Engineer: The target is a bacterial clan AA aspartic protease, or possibly one domain of it: MKAVLRGEIRNSIPYFRYRLGSDGTLELSSRHGNEITADTGFSGTIALPEETLERMAVEFAAVEEFRLADGQRVELPIFWGTVNLNGEEIETWFIPGDPLVGMEFFEVAGTQLNLDFKTGTIDLKR

The starting design is an 80-residue minibinder: RLNKAPAYKEIWRIIKESPAWAERVREHEGLMARARDPGISEEERQATFQAIKDLLADIVDSFPDDLLARYLAARGRVSQ

Predicted starting complex, target first:
Amino acid sequence: MKAVLRGEIRNSIPYFRYRLGSDGTLELSSRHGNEITADTGFSGTIALPEETLERMAVEFAAVEEFRLADGQRVELPIFWGTVNLNGEEIETWFIPGDPLVGMEFFEVAGTQLNLDFKTGTIDLKR
Amino acid sequence: RLNKAPAYKEIWRIIKESPAWAERVREHEGLMARARDPGISEEERQATFQAIKDLLADIVDSFPDDLLARYLAARGRVSQ
Repeated sequence: MKAVLRGEIRNSIPYFRYRLGSDGTLELSSRHGNEITADTGFSGTIALPEETLERMAVEFAAVEEFRLADGQRVELPIFWGTVNLNGEEIETWFIPGDPLVGMEFFEVAGTQLNLDFKTGTIDLKR
Repeated sequence: RLNKAPAYKEIWRIIKESPAWAERVREHEGLMARARDPGISEEERQATFQAIKDLLADIVDSFPDDLLARYLAARGRVSQ
């Protein structure tokens, strides 16, 4: 089983990294970009700031209810778009919010999410 | 700063409450449930998401002018 995405745990918060591709896709990266929180309490796929979504090649899909990590329920628009993960394109949806990667994305993109508190690492494995 | 979530929520409410789109709304609900079914294959999941995109495109194609203008403004595109 191999890590397809690696990140760091800082102050007990796990992070991956992201940046925008020139084609309007979201690149998830082990090395480059801004931090995006790995949030197992978020039931959706990926949250990004509205200003980031405006620069992406995304399409409105629906308005849905989501439960956030603190148990709060919100109605948010969802947008269909593309994640690039190590050269693999994964079609998924996005919501506006602080940068988060949630359970639905982990289930689509991998088989195991491993947190190693001794090394301070998080790995999404296939 | 622009917050476009209220615009999308209002447009979606208009769609969901209008008799004009009632059948399409039911179809959309079924497709969304299927896309989230953990038992479907990746091929079926992708096909289901494409069907959702196509269905929404059909709905948007049927918007009256004022609703279309609101939708395009929310997306950040303005027709000339």

Where does it sit?

Analyst: Across the target's strands and neighboring helices, where Phe60, Pro77, Phe79, Trp80 and Trp93 lie among many glutamates. Every structure and binding outcome here is computed, with nothing measured. Each design is compared with the reference, the best so far, and changes always refer to the binder.

Engineer: What do p.Val25Leu and p.Glu42Gln do?

Analyst: They are predicted to stabilize the complex, and this becomes the reference. Position 25, in helix 2, makes no consistent contact either way, and position 42, in helix 3, loses a faint touch on target Val108. Shedding negative charge may suit this acidic surface, but neither change is isolated.

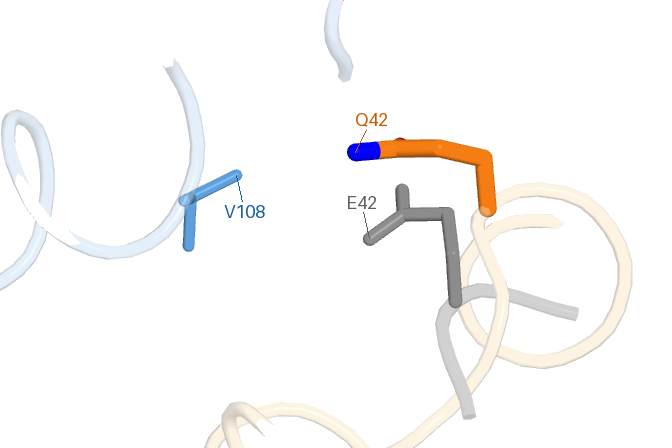
p.Glu42Gln near target Val108, with the old side chain gray, the new one orange and target residues blue. The close-ups each come from a single predicted structure, whose polar contacts are dashed; the text goes by what most predictions agree on, which may be fewer bonds.

Engineer: And p.Leu2Phe, in the N-terminal loop?

Analyst: The modelled interaction holds steady, so the reference stays. Leucine grazes target Glu50 and Glu54, and phenylalanine grazes only Glu50.

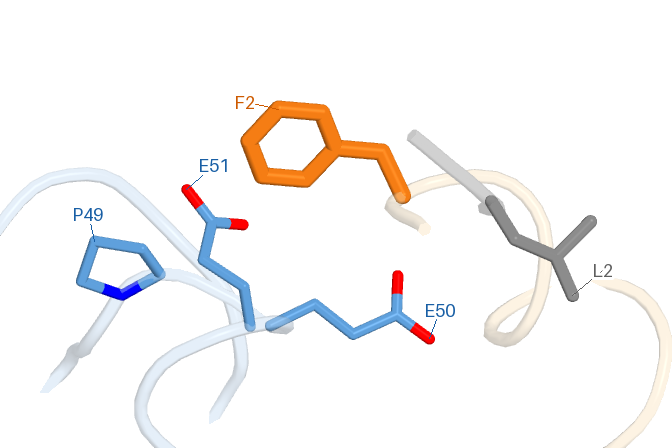
p.Leu2Phe near target Pro49, Glu50 and Glu51, with the old binder overlaid on the new pose.

Engineer: What about p.Tyr8Met, p.Arg36Tyr and p.Phe49Ala together?

Analyst: They are predicted to destabilize the complex greatly. In helix 1, Tyr8 rests on target Phe60, Pro77 and Phe79, whereas methionine reaches only Phe60. In helix 2, Tyr36 still lies against target Trp93 but cannot form arginine's salt bridges to Glu64 and Glu104. In helix 3, Ala49 keeps target Trp80 and loses Glu91. Any of these losses could matter.

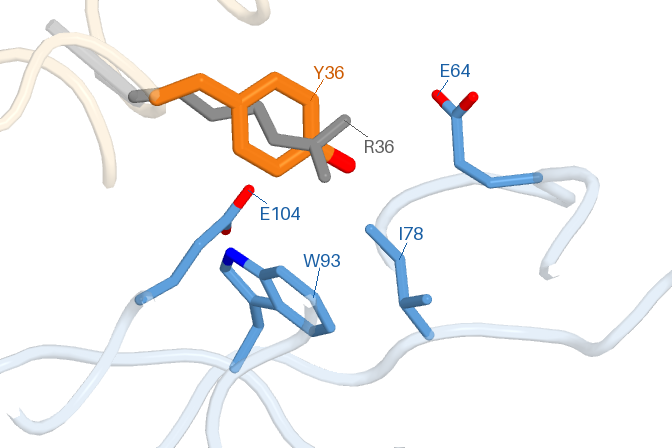
p.Arg36Tyr among target Glu64, Ile78, Trp93 and Glu104.

Engineer: What does p.Ala5Val do in helix 1?

Analyst: Predicted stability is essentially unchanged, and it isn't kept. Valine adds target Pro96 to alanine's contact with Pro77, without evident benefit.

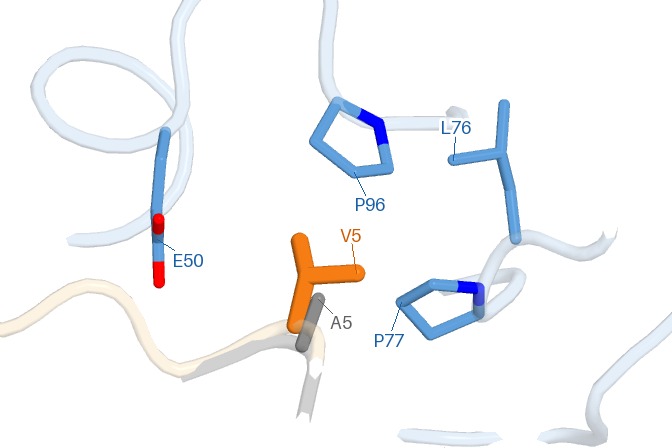
p.Ala5Val beside target Glu50, Leu76, Pro77 and Pro96.

Engineer: How about p.Arg45Ala with p.Lys53Glu, both in helix 3?

Analyst: The modelled interaction gets far weaker, and the binder can no longer be placed reliably. In the reference, Arg45 hydrogen-bonds to the target's Glu91 backbone and leans on Val108, while Lys53 pairs with target Glu59. Truncating one and reversing the other's charge plausibly removes attraction and adds repulsion.

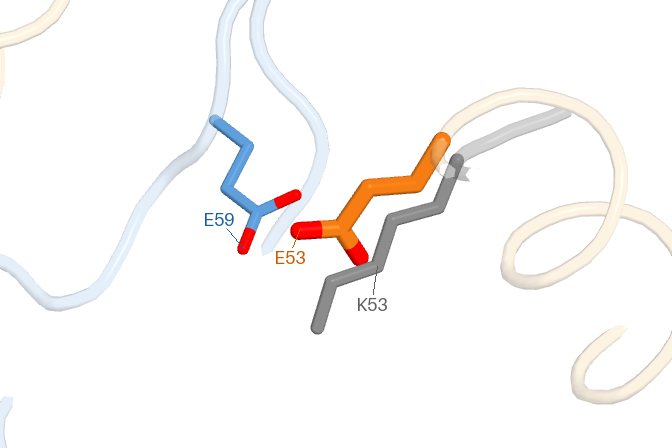
p.Lys53Glu near target Glu59, with the variant overlaid on the earlier pose.

Engineer: And p.Lys4Phe with p.Ala5Ser, in helix 1?

Analyst: Predicted stability stays about level, so neither is adopted. Phe4 gives up lysine's salt bridge to target Glu54 and backbone hydrogen bond to Glu50, instead lying against both, plus target Leu53 and Phe79. Ser5 adds hydrogen bonds to Glu50. Gains and losses may cancel.

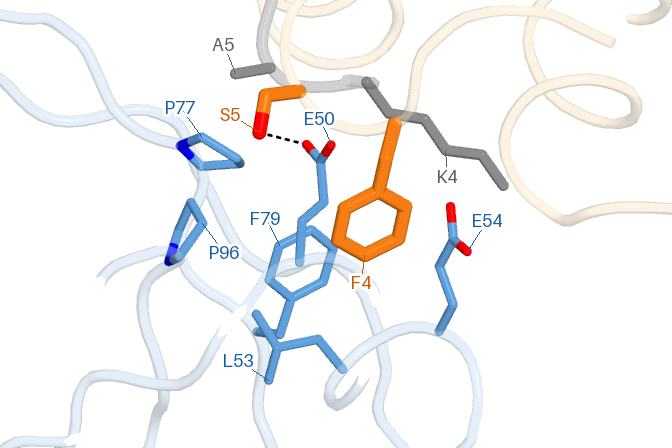
p.Lys4Phe and p.Ala5Ser by target Glu50, Leu53, Glu54, Pro77, Phe79 and Pro96.

Engineer: What happens with p.Arg45Tyr alone?

Analyst: It is predicted to destabilize the complex severely. Yet tyrosine retains the hydrogen bond to the target's Glu91 backbone and the Val108 contact, and adds a hydrogen bond to Thr92. The contacts don't explain the drop, though losing a positive charge near so many glutamates might.

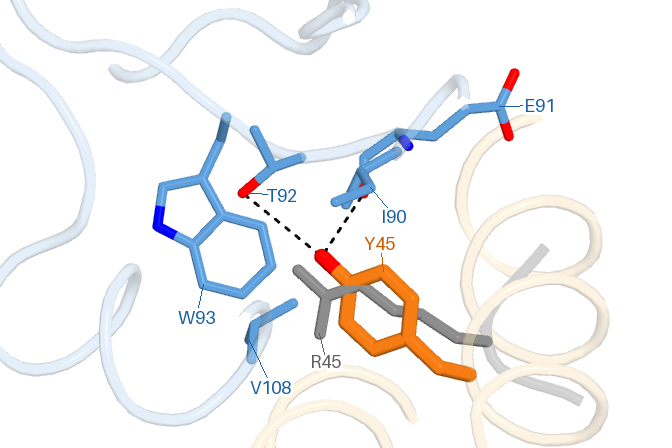
p.Arg45Tyr among target Ile90, Glu91, Thr92, Trp93 and Val108.

Engineer: And p.Phe49Val?

Analyst: The modelled interaction gets stronger, making this the reference. Valine keeps target Trp80 while dropping Glu91. Binder Met32 moves from target Trp93 to Ile78, and binder Asn3 gains a backbone hydrogen bond to target Glu50. A more compact hydrophobic group may let the helices settle better.

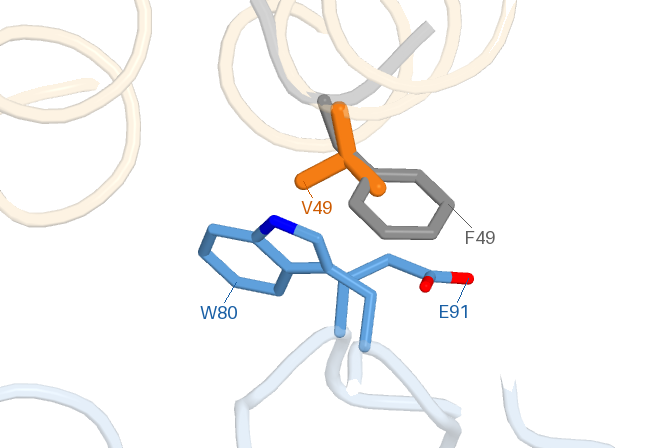
p.Phe49Val against target Trp80 and Glu91.

Engineer: What about p.Arg36Lys with p.Leu56Tyr?

Analyst: The pair is predicted to destabilize the complex sharply. Lysine preserves the salt bridge to target Glu64 but loses Glu104, which arginine's broader charged group also reaches. In helix 3, position 56 trades target Ala61 for Phe60. The lost bridge, the bulky ring or both could be responsible.

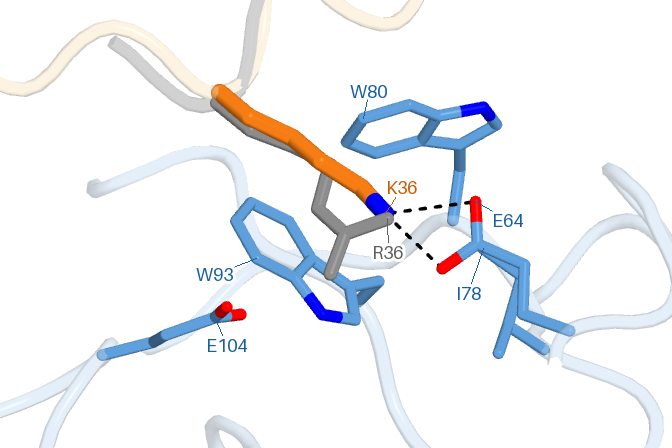
p.Arg36Lys among target Glu64, Ile78, Trp80, Trp93 and Glu104.

Engineer: Does p.Arg1Glu matter?

Analyst: The modelled interaction is much the same, and the reference stands. Arginine only brushes target Glu51, and glutamate makes no lasting contact, so this terminal charge seems peripheral.

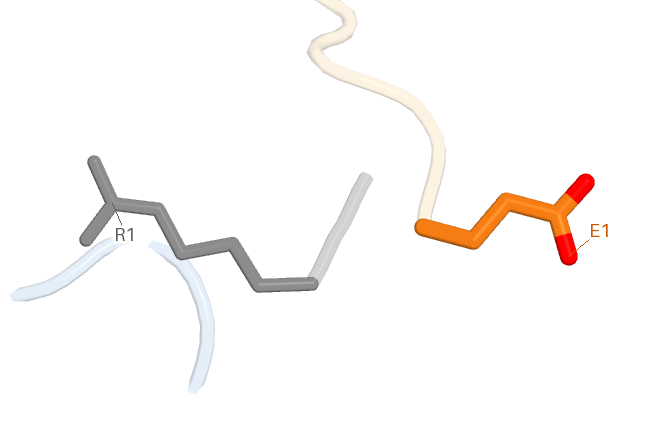
p.Arg1Glu, with the old binder overlaid on the new pose and no target residue near enough to draw.

Engineer: And p.Ala35Ser, p.Lys53Leu and p.Leu56Ala together?

Analyst: The modelled interaction gets weaker. In helix 2, Ser35 loses alanine's contact with target Trp80. Binder Leu53 spreads across target Glu59, Ala61 and Trp80 but is uncharged, while Ala56 touches target Phe60 as well as Ala61. The whole binder shifts, and its Lys4 leaves target Glu50, so the cause is hard to assign.

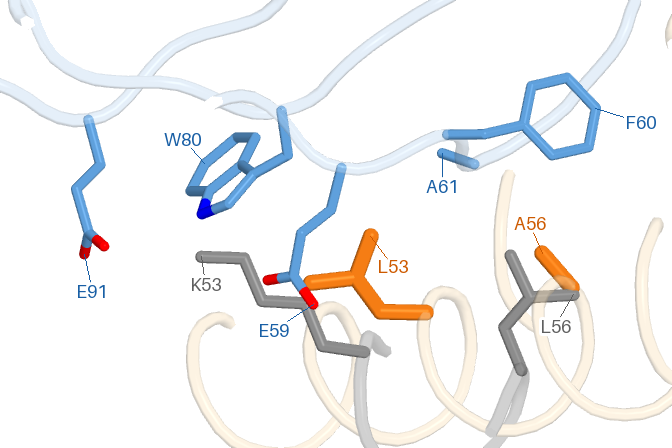
p.Lys53Leu and p.Leu56Ala by target Glu59, Phe60, Ala61, Trp80 and Glu91.

Engineer: What does p.Asn3Asp do in the N-terminal loop?

Analyst: Predicted stability barely moves, and it isn't retained. The backbone hydrogen bond to target Glu50 gives way to a close approach of like charges. A new salt bridge from binder Arg1 to target Glu54 may compensate.

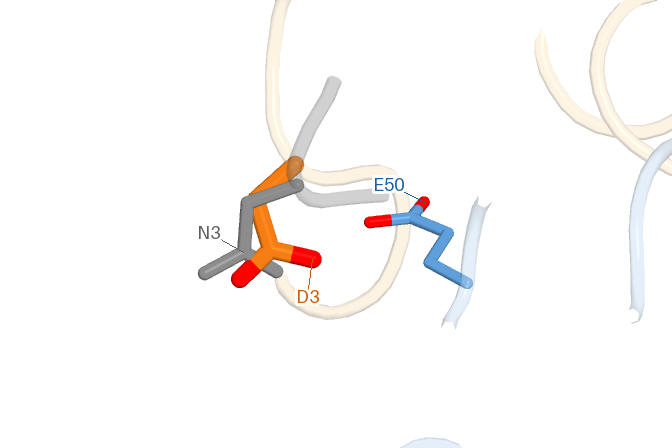
p.Asn3Asp next to target Glu50.

Engineer: How about p.Leu2Ile with p.Leu56Ile?

Analyst: The modelled interaction is about as strong as the reference's, so both leucines stay. Ile2 still skims target Glu50 and Glu54, and Ile56 still meets target Ala61, as suits similarly sized hydrophobic replacements.

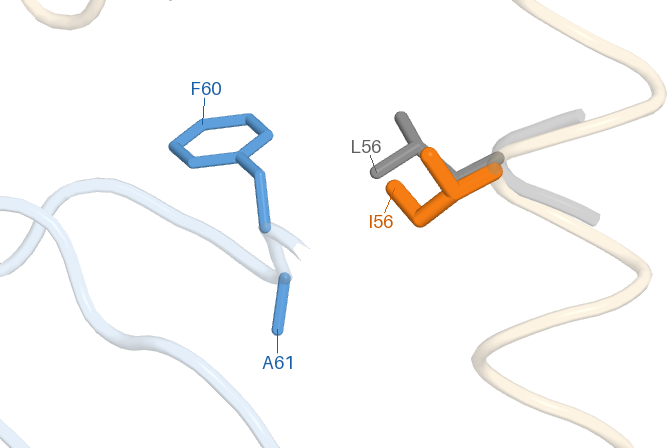
p.Leu56Ile beside target Phe60 and Ala61.

Engineer: And p.Ala5Val combined with p.Glu23Asp and p.His28Asn?

Analyst: These are predicted to stabilize the complex, and all enter the reference. Val5 again adds target Pro96. In helix 2, position 23 stays clear of the target, and Asn28 preserves histidine's hydrogen bond to the target's Ala61 backbone. Elsewhere, binder Arg36 gains target Trp80, and binder Arg75 pairs with target Glu59. Valine alone was neutral in an earlier background, so no single change earns the credit.

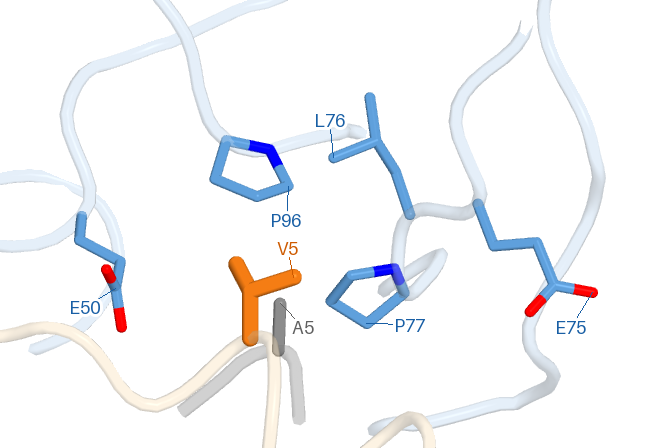
p.Ala5Val near target Glu50, Glu75, Leu76, Pro77 and Pro96.

Engineer: What about p.Tyr8Gln with p.Ala74Ile?

Analyst: The modelled interaction gets much weaker. Gln8 keeps target Phe60 and Phe79 but loses Pro77. In helix 4, position 74 loses a marginal contact with target Glu54, and neighboring Arg75 loses its salt bridge. This hydrophobic patch probably favors a ring at 8, though Ile74 may contribute.

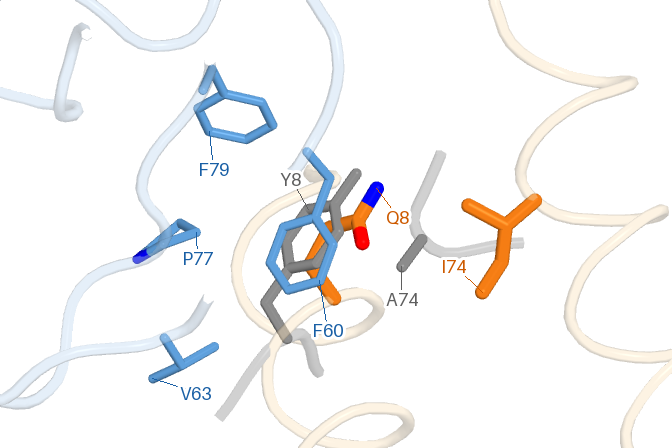
p.Tyr8Gln and p.Ala74Ile, with target Phe60, Val63, Pro77 and Phe79.

Engineer: And p.Leu2His, p.Val49Ser and p.Leu56Tyr?

Analyst: Together they are predicted to destabilize the complex heavily. Leu2 now lies against target Glu50, Glu51 and Glu54, whereas histidine only grazes Glu50. Ser49 and Tyr56 keep their predecessors' contacts and add hydrogen bonds, to target Glu91 and the Ala61 backbone respectively. Those bonds may not repay placing polar groups beside the target's aromatic rings, and binder Met32 also loses target Trp80.

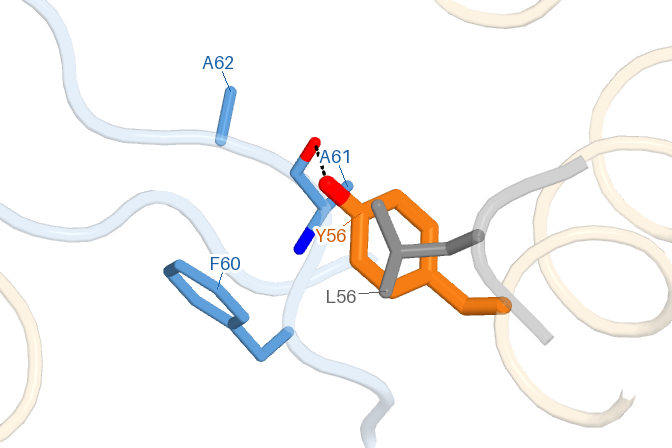
p.Leu56Tyr beside target Phe60, Ala61 and Ala62.

Engineer: What do p.Lys4Tyr and p.Arg36Tyr do?

Analyst: The modelled interaction gets dramatically weaker. Tyr4 gains target Phe79 but loses the salt bridge to Glu54. Tyr36 forfeits the bridges to target Glu64 and Glu104, along with the Trp80 contact. Since an aromatic at 4 was tolerated alongside Ser5, losing Arg36 is the likelier cause, though it isn't isolated.

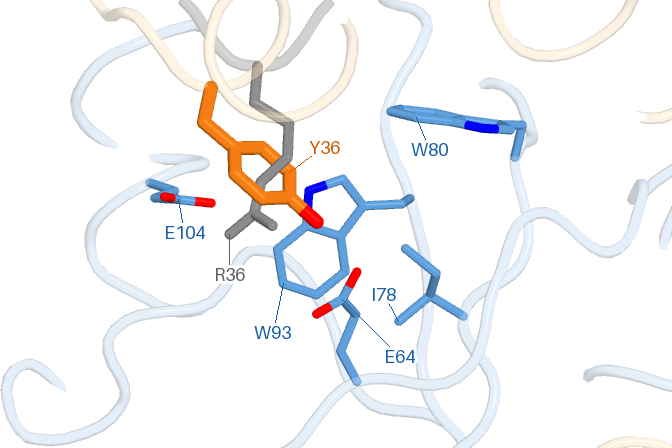
p.Arg36Tyr amid target Glu64, Ile78, Trp80, Trp93 and Glu104.

Engineer: Which design comes out best overall?

Analyst: The one carrying p.Ala5Val, p.Glu23Asp, p.Val25Leu, p.His28Asn, p.Glu42Gln and p.Phe49Val. Its modelled interaction is far stronger than the starting design's, and its interface is confidently predicted: RLNKVPAYKEIWRIIKESPAWADRLRENEGLMARARDPGISQEERQATVQAIKDLLADIVDSFPDDLLARYLAARGRVSQ

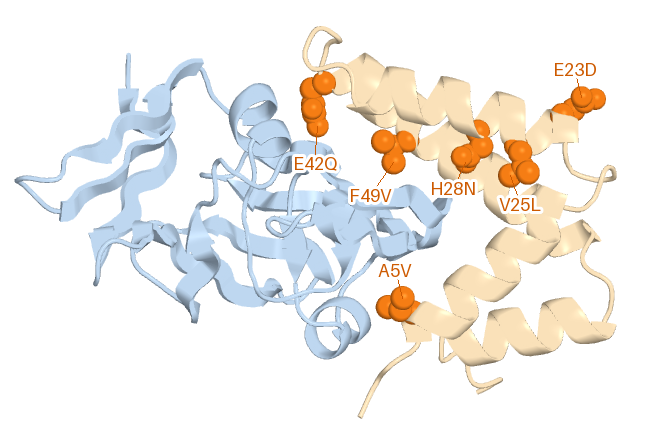
The final complex, with the target pale blue, the binder pale orange and side chains that differ from the start as orange spheres.

Engineer: So what does this target want from a binder?

Analyst: The predictions favor hydrophobic packing flanked by positive charge. In helix 1, binder Tyr8 covers target Phe60, Pro77 and Phe79, while binder Trp12, never varied, spans target Phe60 through Val63. Binder Met32, Ala35, Val49 and Ile52 surround target Trp80, with valine favored over phenylalanine at 49. Binder position 56 accepts leucine or isoleucine against target Ala61, whose backbone hydrogen-bonds to histidine or asparagine at binder position 28.

The predictions also favor arginine at binder position 36, bridging target Glu64 and Glu104, and at 45, beside target Glu91 and Val108. Lysine at binder position 53 suits nearby target Glu59. The binder's N-terminus is more forgiving.

The clearest thing to avoid is tyrosine at 45, despite its extra hydrogen bond. Replacing Tyr8 or Arg36, or using alanine or serine at 49, glutamate at 53 or tyrosine at 56, also looks unfavorable in the predictions, although each appears only alongside other changes.